Designing a nanobody against a DUF2383 protein

A leucine sits on one helix of the DUF2383 domain-containing protein from Bacillaceae, a greasy spot among glutamates, lysines and an arginine. This helix and a neighbouring one form our site. Every binding effect described here, like every structure, comes from a prediction model rather than an experiment.

The target: MENTVKELNEFLKGHYMAIHGYESLIQHIDNDEVKNAFQSIQQNHKEHASKVAERIQDIGGEPLDGVGVVGSIVETFNNFKDAKMTDEDLINKACEAEDRGIAMSEEVVRGDLDNESLQLIKSILTEDRLHVSELHKLKERH

The starting nanobody: QVQLVESGGGLVQAGGSLRLSCAASGSISNFLYMGWYRQAPGKQRELVAAISGGGLIAYADSVKGRFTLSRDNAKNTVYLQMNSLKPEDTAVYYCNVRQIKGYWGQGTQVTVSS

Predicted complex (target, then binder):
Amino acid sequence: MENTVKELNEFLKGHYMAIHGYESLIQHIDNDEVKNAFQSIQQNHKEHASKVAERIQDIGGEPLDGVGVVGSIVETFNNFKDAKMTDEDLINKACEAEDRGIAMSEEVVRGDLDNESLQLIKSILTEDRLHVSELHKLKERH
Amino acid sequence: QVQLVESGGGLVQAGGSLRLSCAASGSISNFLYMGWYRQAPGKQRELVAAISGGGLIAYADSVKGRFTLSRDNAKNTVYLQMNSLKPEDTAVYYCNVRQIKGYWGQGTQVTVSS
Repeated sequence: MENTVKELNEFLKGHYMAIHGYESLIQHIDNDEVKNAFQSIQQNHKEHASKVAERIQDIGGEPLDGVGVVGSIVETFNNFKDAKMTDEDLINKACEAEDRGIAMSEEVVRGDLDNESLQLIKSILTEDRLHVSELHKLKERH
Repeated sequence: QVQLVESGGGLVQAGGSLRLSCAASGSISNFLYMGWYRQAPGKQRELVAAISGGGLIAYADSVKGRFTLSRDNAKNTVYLQMNSLKPEDTAVYYCNVRQIKGYWGQGTQVTVSS
């Protein structure tokens, strides 16, 4: 149970990082279609974070709070903002960040999770992979 | 602003088949994904199958090989073909479209008797 809480909190941390990263991208995106897609993905990550936090509570753990989580995605993006990034550049940043997050989350799935927690994480990852598919579609059009 | 009309649920014996359909209307361009979730009594709602705006189709592990999601773009309709049904598949099945927020159908009951 203590290892399960640790694994779920690592997964939760990834979603908080995504939420912050998308906020930065949304603030810089010009095209409304891309902005709406980024907003949709950010909202879905917020919902994922809520579900994971609730699961952690249900098994007697304390979920990480999103305050003060400063992800490498946010720091990396801020280093690029002065380069006058195009919408295509921003979409590429989102794709790269989602791919890294999925890869890290797949390691959590291979860890020692109880069956209920594992099914929750797998469902969330399935939705996250759908995000990447939509981002690739946007990249081809922009 | 999106309206979802579900059909195709019912009672079926184990090993049987059902086909669910969900016709979507309204402003459904630029969706993140659409598909099917299910909720059995006392269980959390779970993803069954979905297709992204980019065309990726994903399935829950428990239904892979038995369920097939397809989409008719001209009619904005998704179908879930459910074969080799098991009592464990008994649930209310909900159509879902994800844009900035999620839109849900009212649900259709699928009951699989042993």

Numbering runs sequentially along each chain, with no antibody scheme. That leucine is the target's L130, which the binder covers with Y33 in its CDR1 loop and S52 and L56 in CDR2, while CDR3 reaches the other helix. Each variant is made from, and compared with, the parent sequence, meaning the best design so far.

True or false: with S52→R/G54→F/G55→A/L56→I, the binder is predicted to bind less well than the parent sequence.

Result: True, by a wide margin. In the parent, this stretch of CDR2 hydrogen-bonds to the target's S133 and E134. Bulkier residues may not fit so close to the helix, though the variant has no reliable pose to inspect.

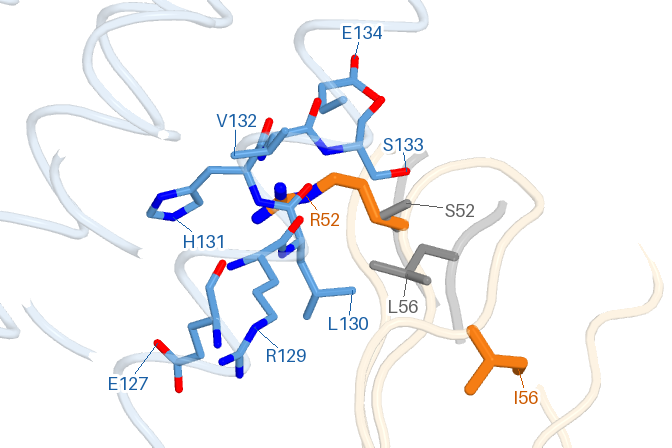
S52→R/L56→I overlaid on the parent's pose near target L130 and S133, with old side chains gray, new ones orange and target residues blue. Only one of the repeated predictions is pictured each time, with dashes for its possible hydrogen bonds; the text follows the consensus of the predictions, so the two can differ.

Is this a worse binder after L32→A/Y33→S/S52→N/G55→D?

Result: Yes, predicted binding is far worse. The binder's L32 normally nestles against target S40, I41, H131 and E134. Shrinking both it and Y33 probably strips away useful packing, but the CDR2 mutations could also contribute.

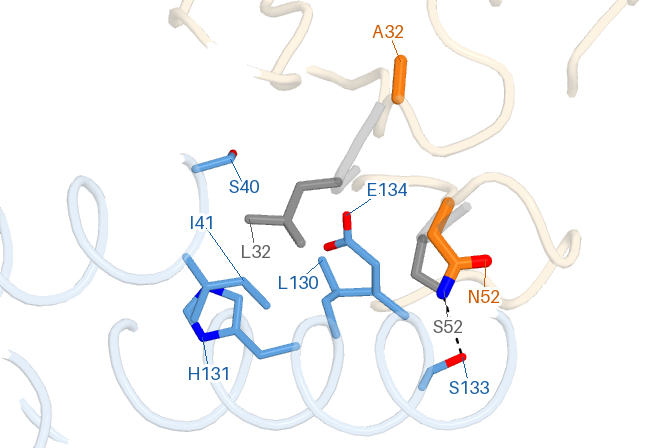
S52→N/L32→A beside target I41, L130 and E134.

What does S52→A/R98→Q do to predicted binding?

Result: Decline, and a steep one. The binder gives up the hydroxyl that bonds to target S133 and the CDR3 charge that pairs with target E47. Either loss might explain why the model cannot place it reliably.

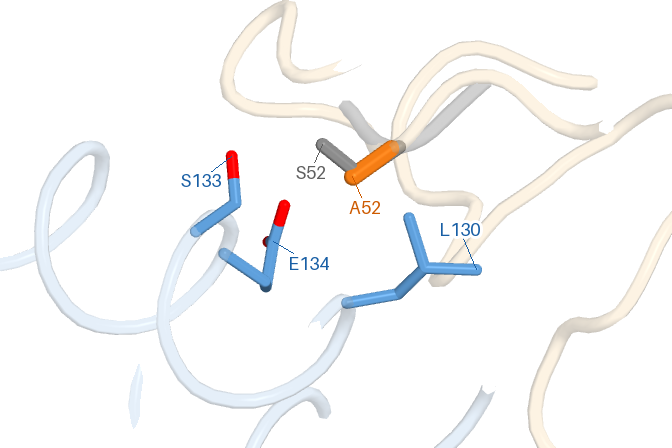
S52→A beside target L130, S133 and E134.

Y33→V/S52→F: keep or toss?

Result: Toss; modelled binding worsens sharply. Both original residues rest against target L130. Removing a ring from one position and adding one at the other may leave a gap beside a clash.

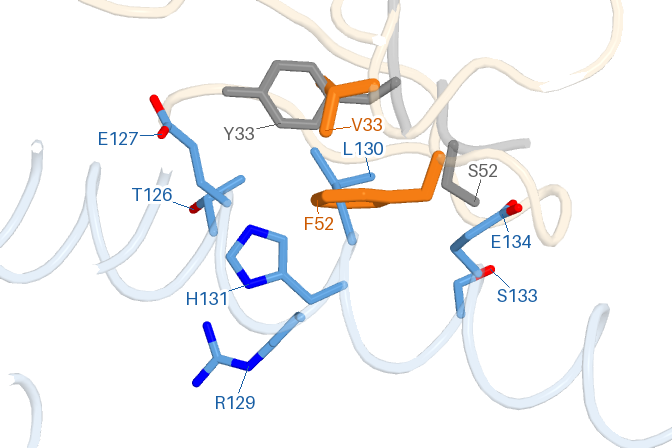
S52→F/Y33→V overlaid on the parent's pose near target E127, L130 and S133.

True or false: Y33→F/G54→D weakens predicted binding.

Result: True. The binder's F33 still lies against target E127 and L130, but loses tyrosine's hydrogen bond. D54 trades a backbone bond to target E134 for contacts with S133 and K137, and its negative charge may be unwelcome near that glutamate.

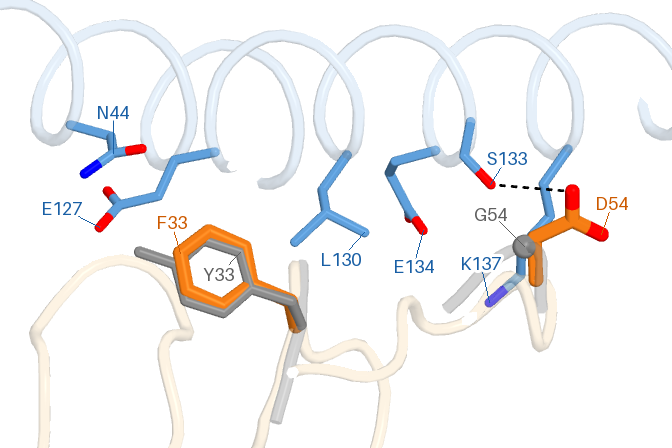
Y33→F/G54→D among target E127, L130, S133 and K137.

Does N30→Y/Y33→K/S52→M/I100→H make a worse binder?

Result: Yes, much worse in the prediction. In the parent, N30 touches target E33 and I100 touches target N36, while the other two positions cover L130. Both helices are affected, and no dependable pose emerges to separate the causes.

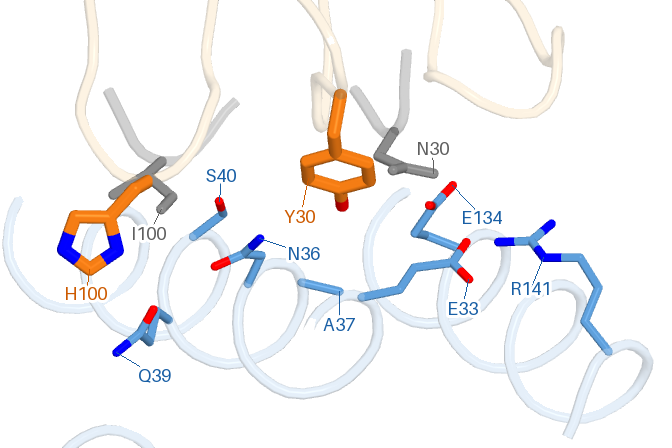
I100→H/N30→Y near target E33, N36 and S40.

Which word describes the expected effect of N30→R/L32→Y/Y33→K/S52→M on binding?

Result: Decline, a large one. Positive charges might seem to suit target E33 and E127, but lysine cannot reproduce the flat face of the binder's Y33. Disturbed packing there, or at L32 and S52, may outweigh any attraction.

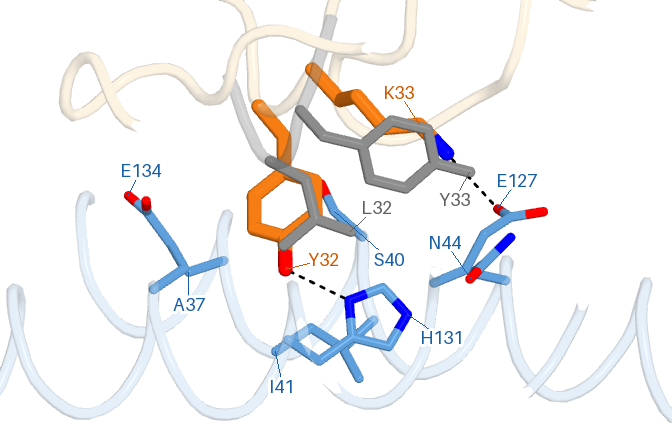
L32→Y/Y33→K near target I41, E127 and H131.

Keep or toss L32→R/Y33→F/G55→R/R98→T?

Result: Toss; computed binding is far weaker. A charge replaces the leucine beside target I41, and threonine cannot form the salt bridge to target E47. Both are plausible costs, although the new contacts are uncertain.

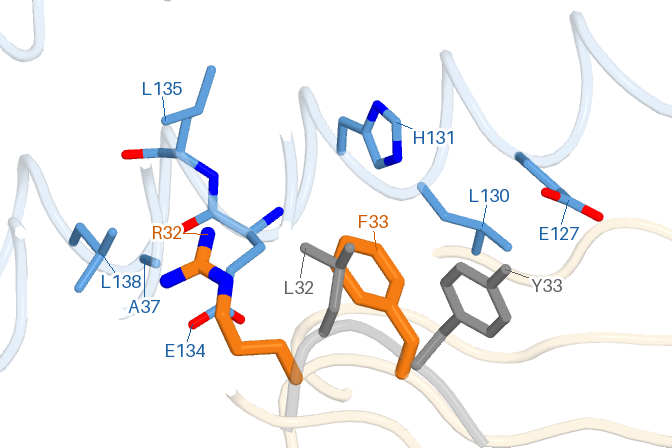
L32→R/Y33→F overlaid on the parent's pose near target E127, L130 and E134.

True or false: with Y33→A/G54→S, expected binding falls below that of the parent sequence.

Result: True, it falls. The binder's S54 adds a hydrogen bond to target E134 and touches K137, but A33 makes no lasting contact, and S52 shifts from target L130 and S133 to E134. Uncovering L130 may cost more than the polar gains repay.

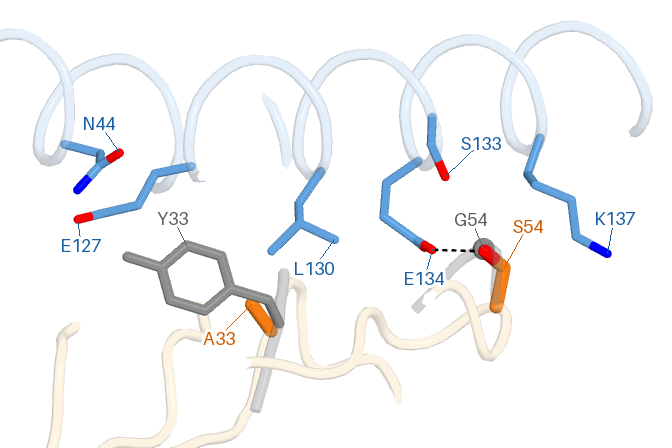
G54→S/Y33→A with target L130, E134 and K137.

Is the binder worse after Y33→F/A58→L?

Result: No, it is predicted to bind far better, and this becomes the parent sequence. Where A58 in CDR2 only grazes the helix, L58 packs against target T126, R129 and L130. F33 stays on target E127 and L130 and adds N44. Fuller burial of L130 by the new leucine is a plausible explanation, though neither mutation is tested alone.

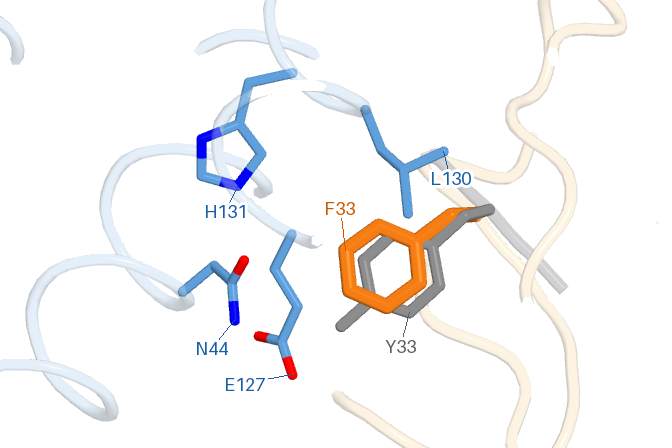
Y33→F beside target N44, E127 and L130.

How does L32→W/G54→L/Q99→Y/I100→L affect modelled binding?

Result: Decline, and a severe one. The parent's Q99 and I100 approach target S40 closely enough for backbone hydrogen bonds, with L32 alongside. Larger side chains may prevent that close fit, and the model finds no convincing alternative.

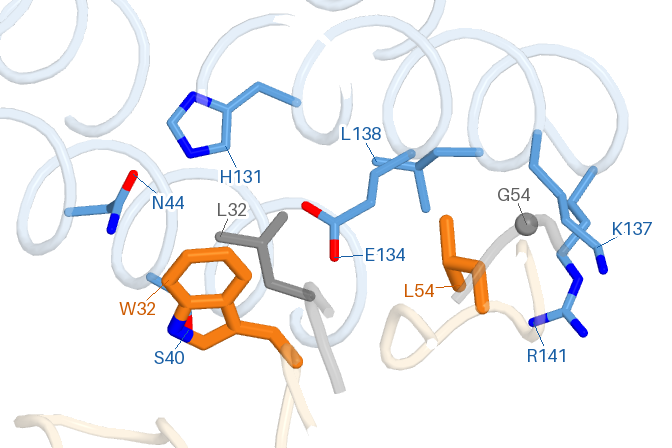
L32→W/G54→L near target S40, E134 and K137.

F33→G/L56→V: keep or toss, binding-wise?

Result: Toss; predicted binding drops a long way. Glycine removes the whole ring from target N44, E127 and L130, while valine shortens the side chain touching target S133. Too little packing probably remains.

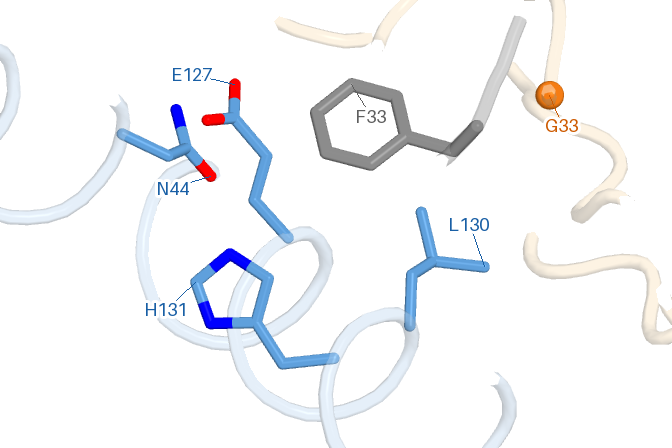
F33→G overlaid on the parent's pose near target N44, E127 and L130.

True or false: after G54→A/G102→S, the binder is no longer expected to bind as well.

Result: False; predicted binding improves, and both mutations join the parent sequence. The binder's A54 now rests against target K137, which glycine only brushes, and I100 gains contact with target Q39. Position 102 in CDR3 has no stable contact before or after, so any contribution from it goes unexplained.

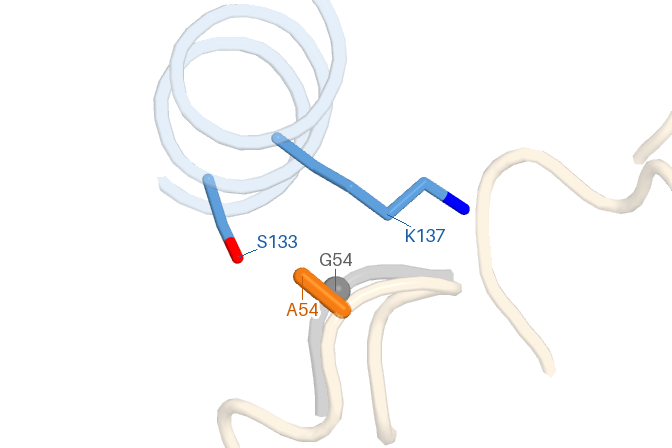
G54→A beside target S133 and K137.

Is L32→F/F33→I/I51→V/S52→P a worse binder than the parent sequence?

Result: Yes, far worse in the model. The CDR1 residues facing target I41 and L130 stay hydrophobic but change shape. Proline also lacks the hydroxyl that bonds to target S133, and it may distort CDR2.

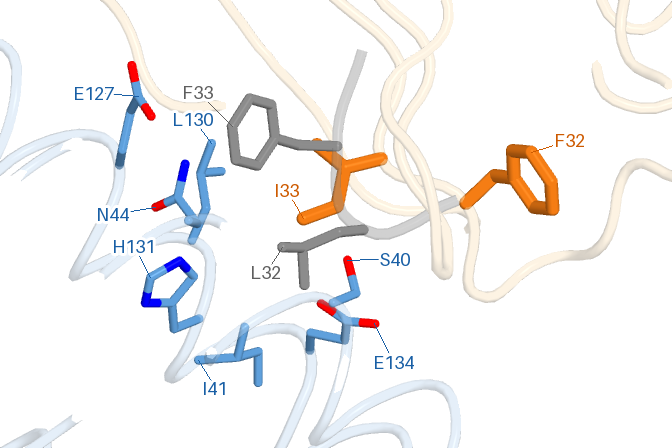
F33→I/L32→F near target I41, E127 and L130.

What verdict sums up predicted binding after S29→D/F31→Y/G53→K/Q99→M?

Result: Improvement, so all four enter the parent sequence. The binder's K53 and A54 gain backbone hydrogen bonds to target E134, and R98 gains a bond to target N44, although M99 loses glutamine's backbone bond to target S40. Positions 29 and 31 still make little or no contact. A better-seated CDR2 may explain the gain, but no single mutation can take the credit.

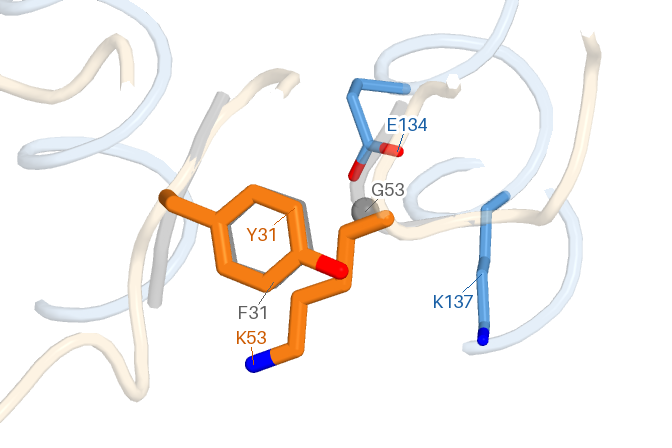
G53→K/F31→Y near target E134 and K137.

Keep or toss K53→S/R98→P?

Result: Toss; expected binding is much weaker. Proline cannot replace arginine's salt bridge to target E47 or its side-chain reach to N44, and it may bend CDR3. Serine could also unsettle the backbone bond from position 53 to target E134.

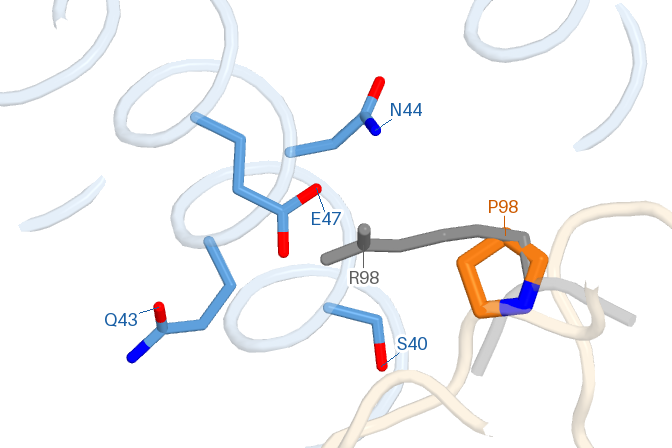
R98→P beside target N44 and E47.

The best design overall carries S29→D/F31→Y/Y33→F/G53→K/G54→A/A58→L/Q99→M/G102→S. It is predicted to bind far better than the starting nanobody, through a confidently modelled interface.

Its sequence: QVQLVESGGGLVQAGGSLRLSCAASGSIDNYLFMGWYRQAPGKQRELVAAISKAGLILYADSVKGRFTLSRDNAKNTVYLQMNSLKPEDTAVYYCNVRMIKSYWGQGTQVTVSS

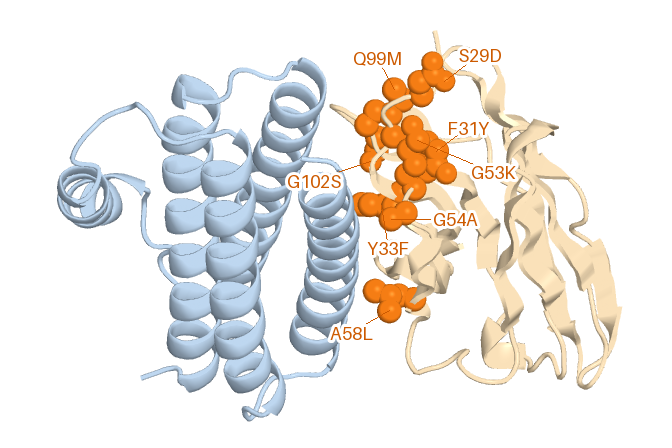
The final complex, with the target pale blue, the binder pale orange and side chains that differ from the start as orange spheres.

So what does this target want? The predictions favor hydrophobic cover over its L130, supplied by an aromatic ring at binder position 33 and a leucine at 58, with the binder's L32 spanning the two helices. Around that core they favor polar partners: a small hydroxyl at 52 for target S133, CDR2 backbone at 53 and 54 for target E134, and arginine at 98 for target N44 and E47. A compact alanine suits position 54, and the framework adds Y37 against target E127 and D61 against target K122.

The predictions argue against losing the ring at 33 or crowding positions 52 and 54. Every variant that replaces the binder's L32, S52 or R98 also fares much worse. Those mutations always come with others, so their individual costs are inferred, but the safest course is to leave all three residues in place.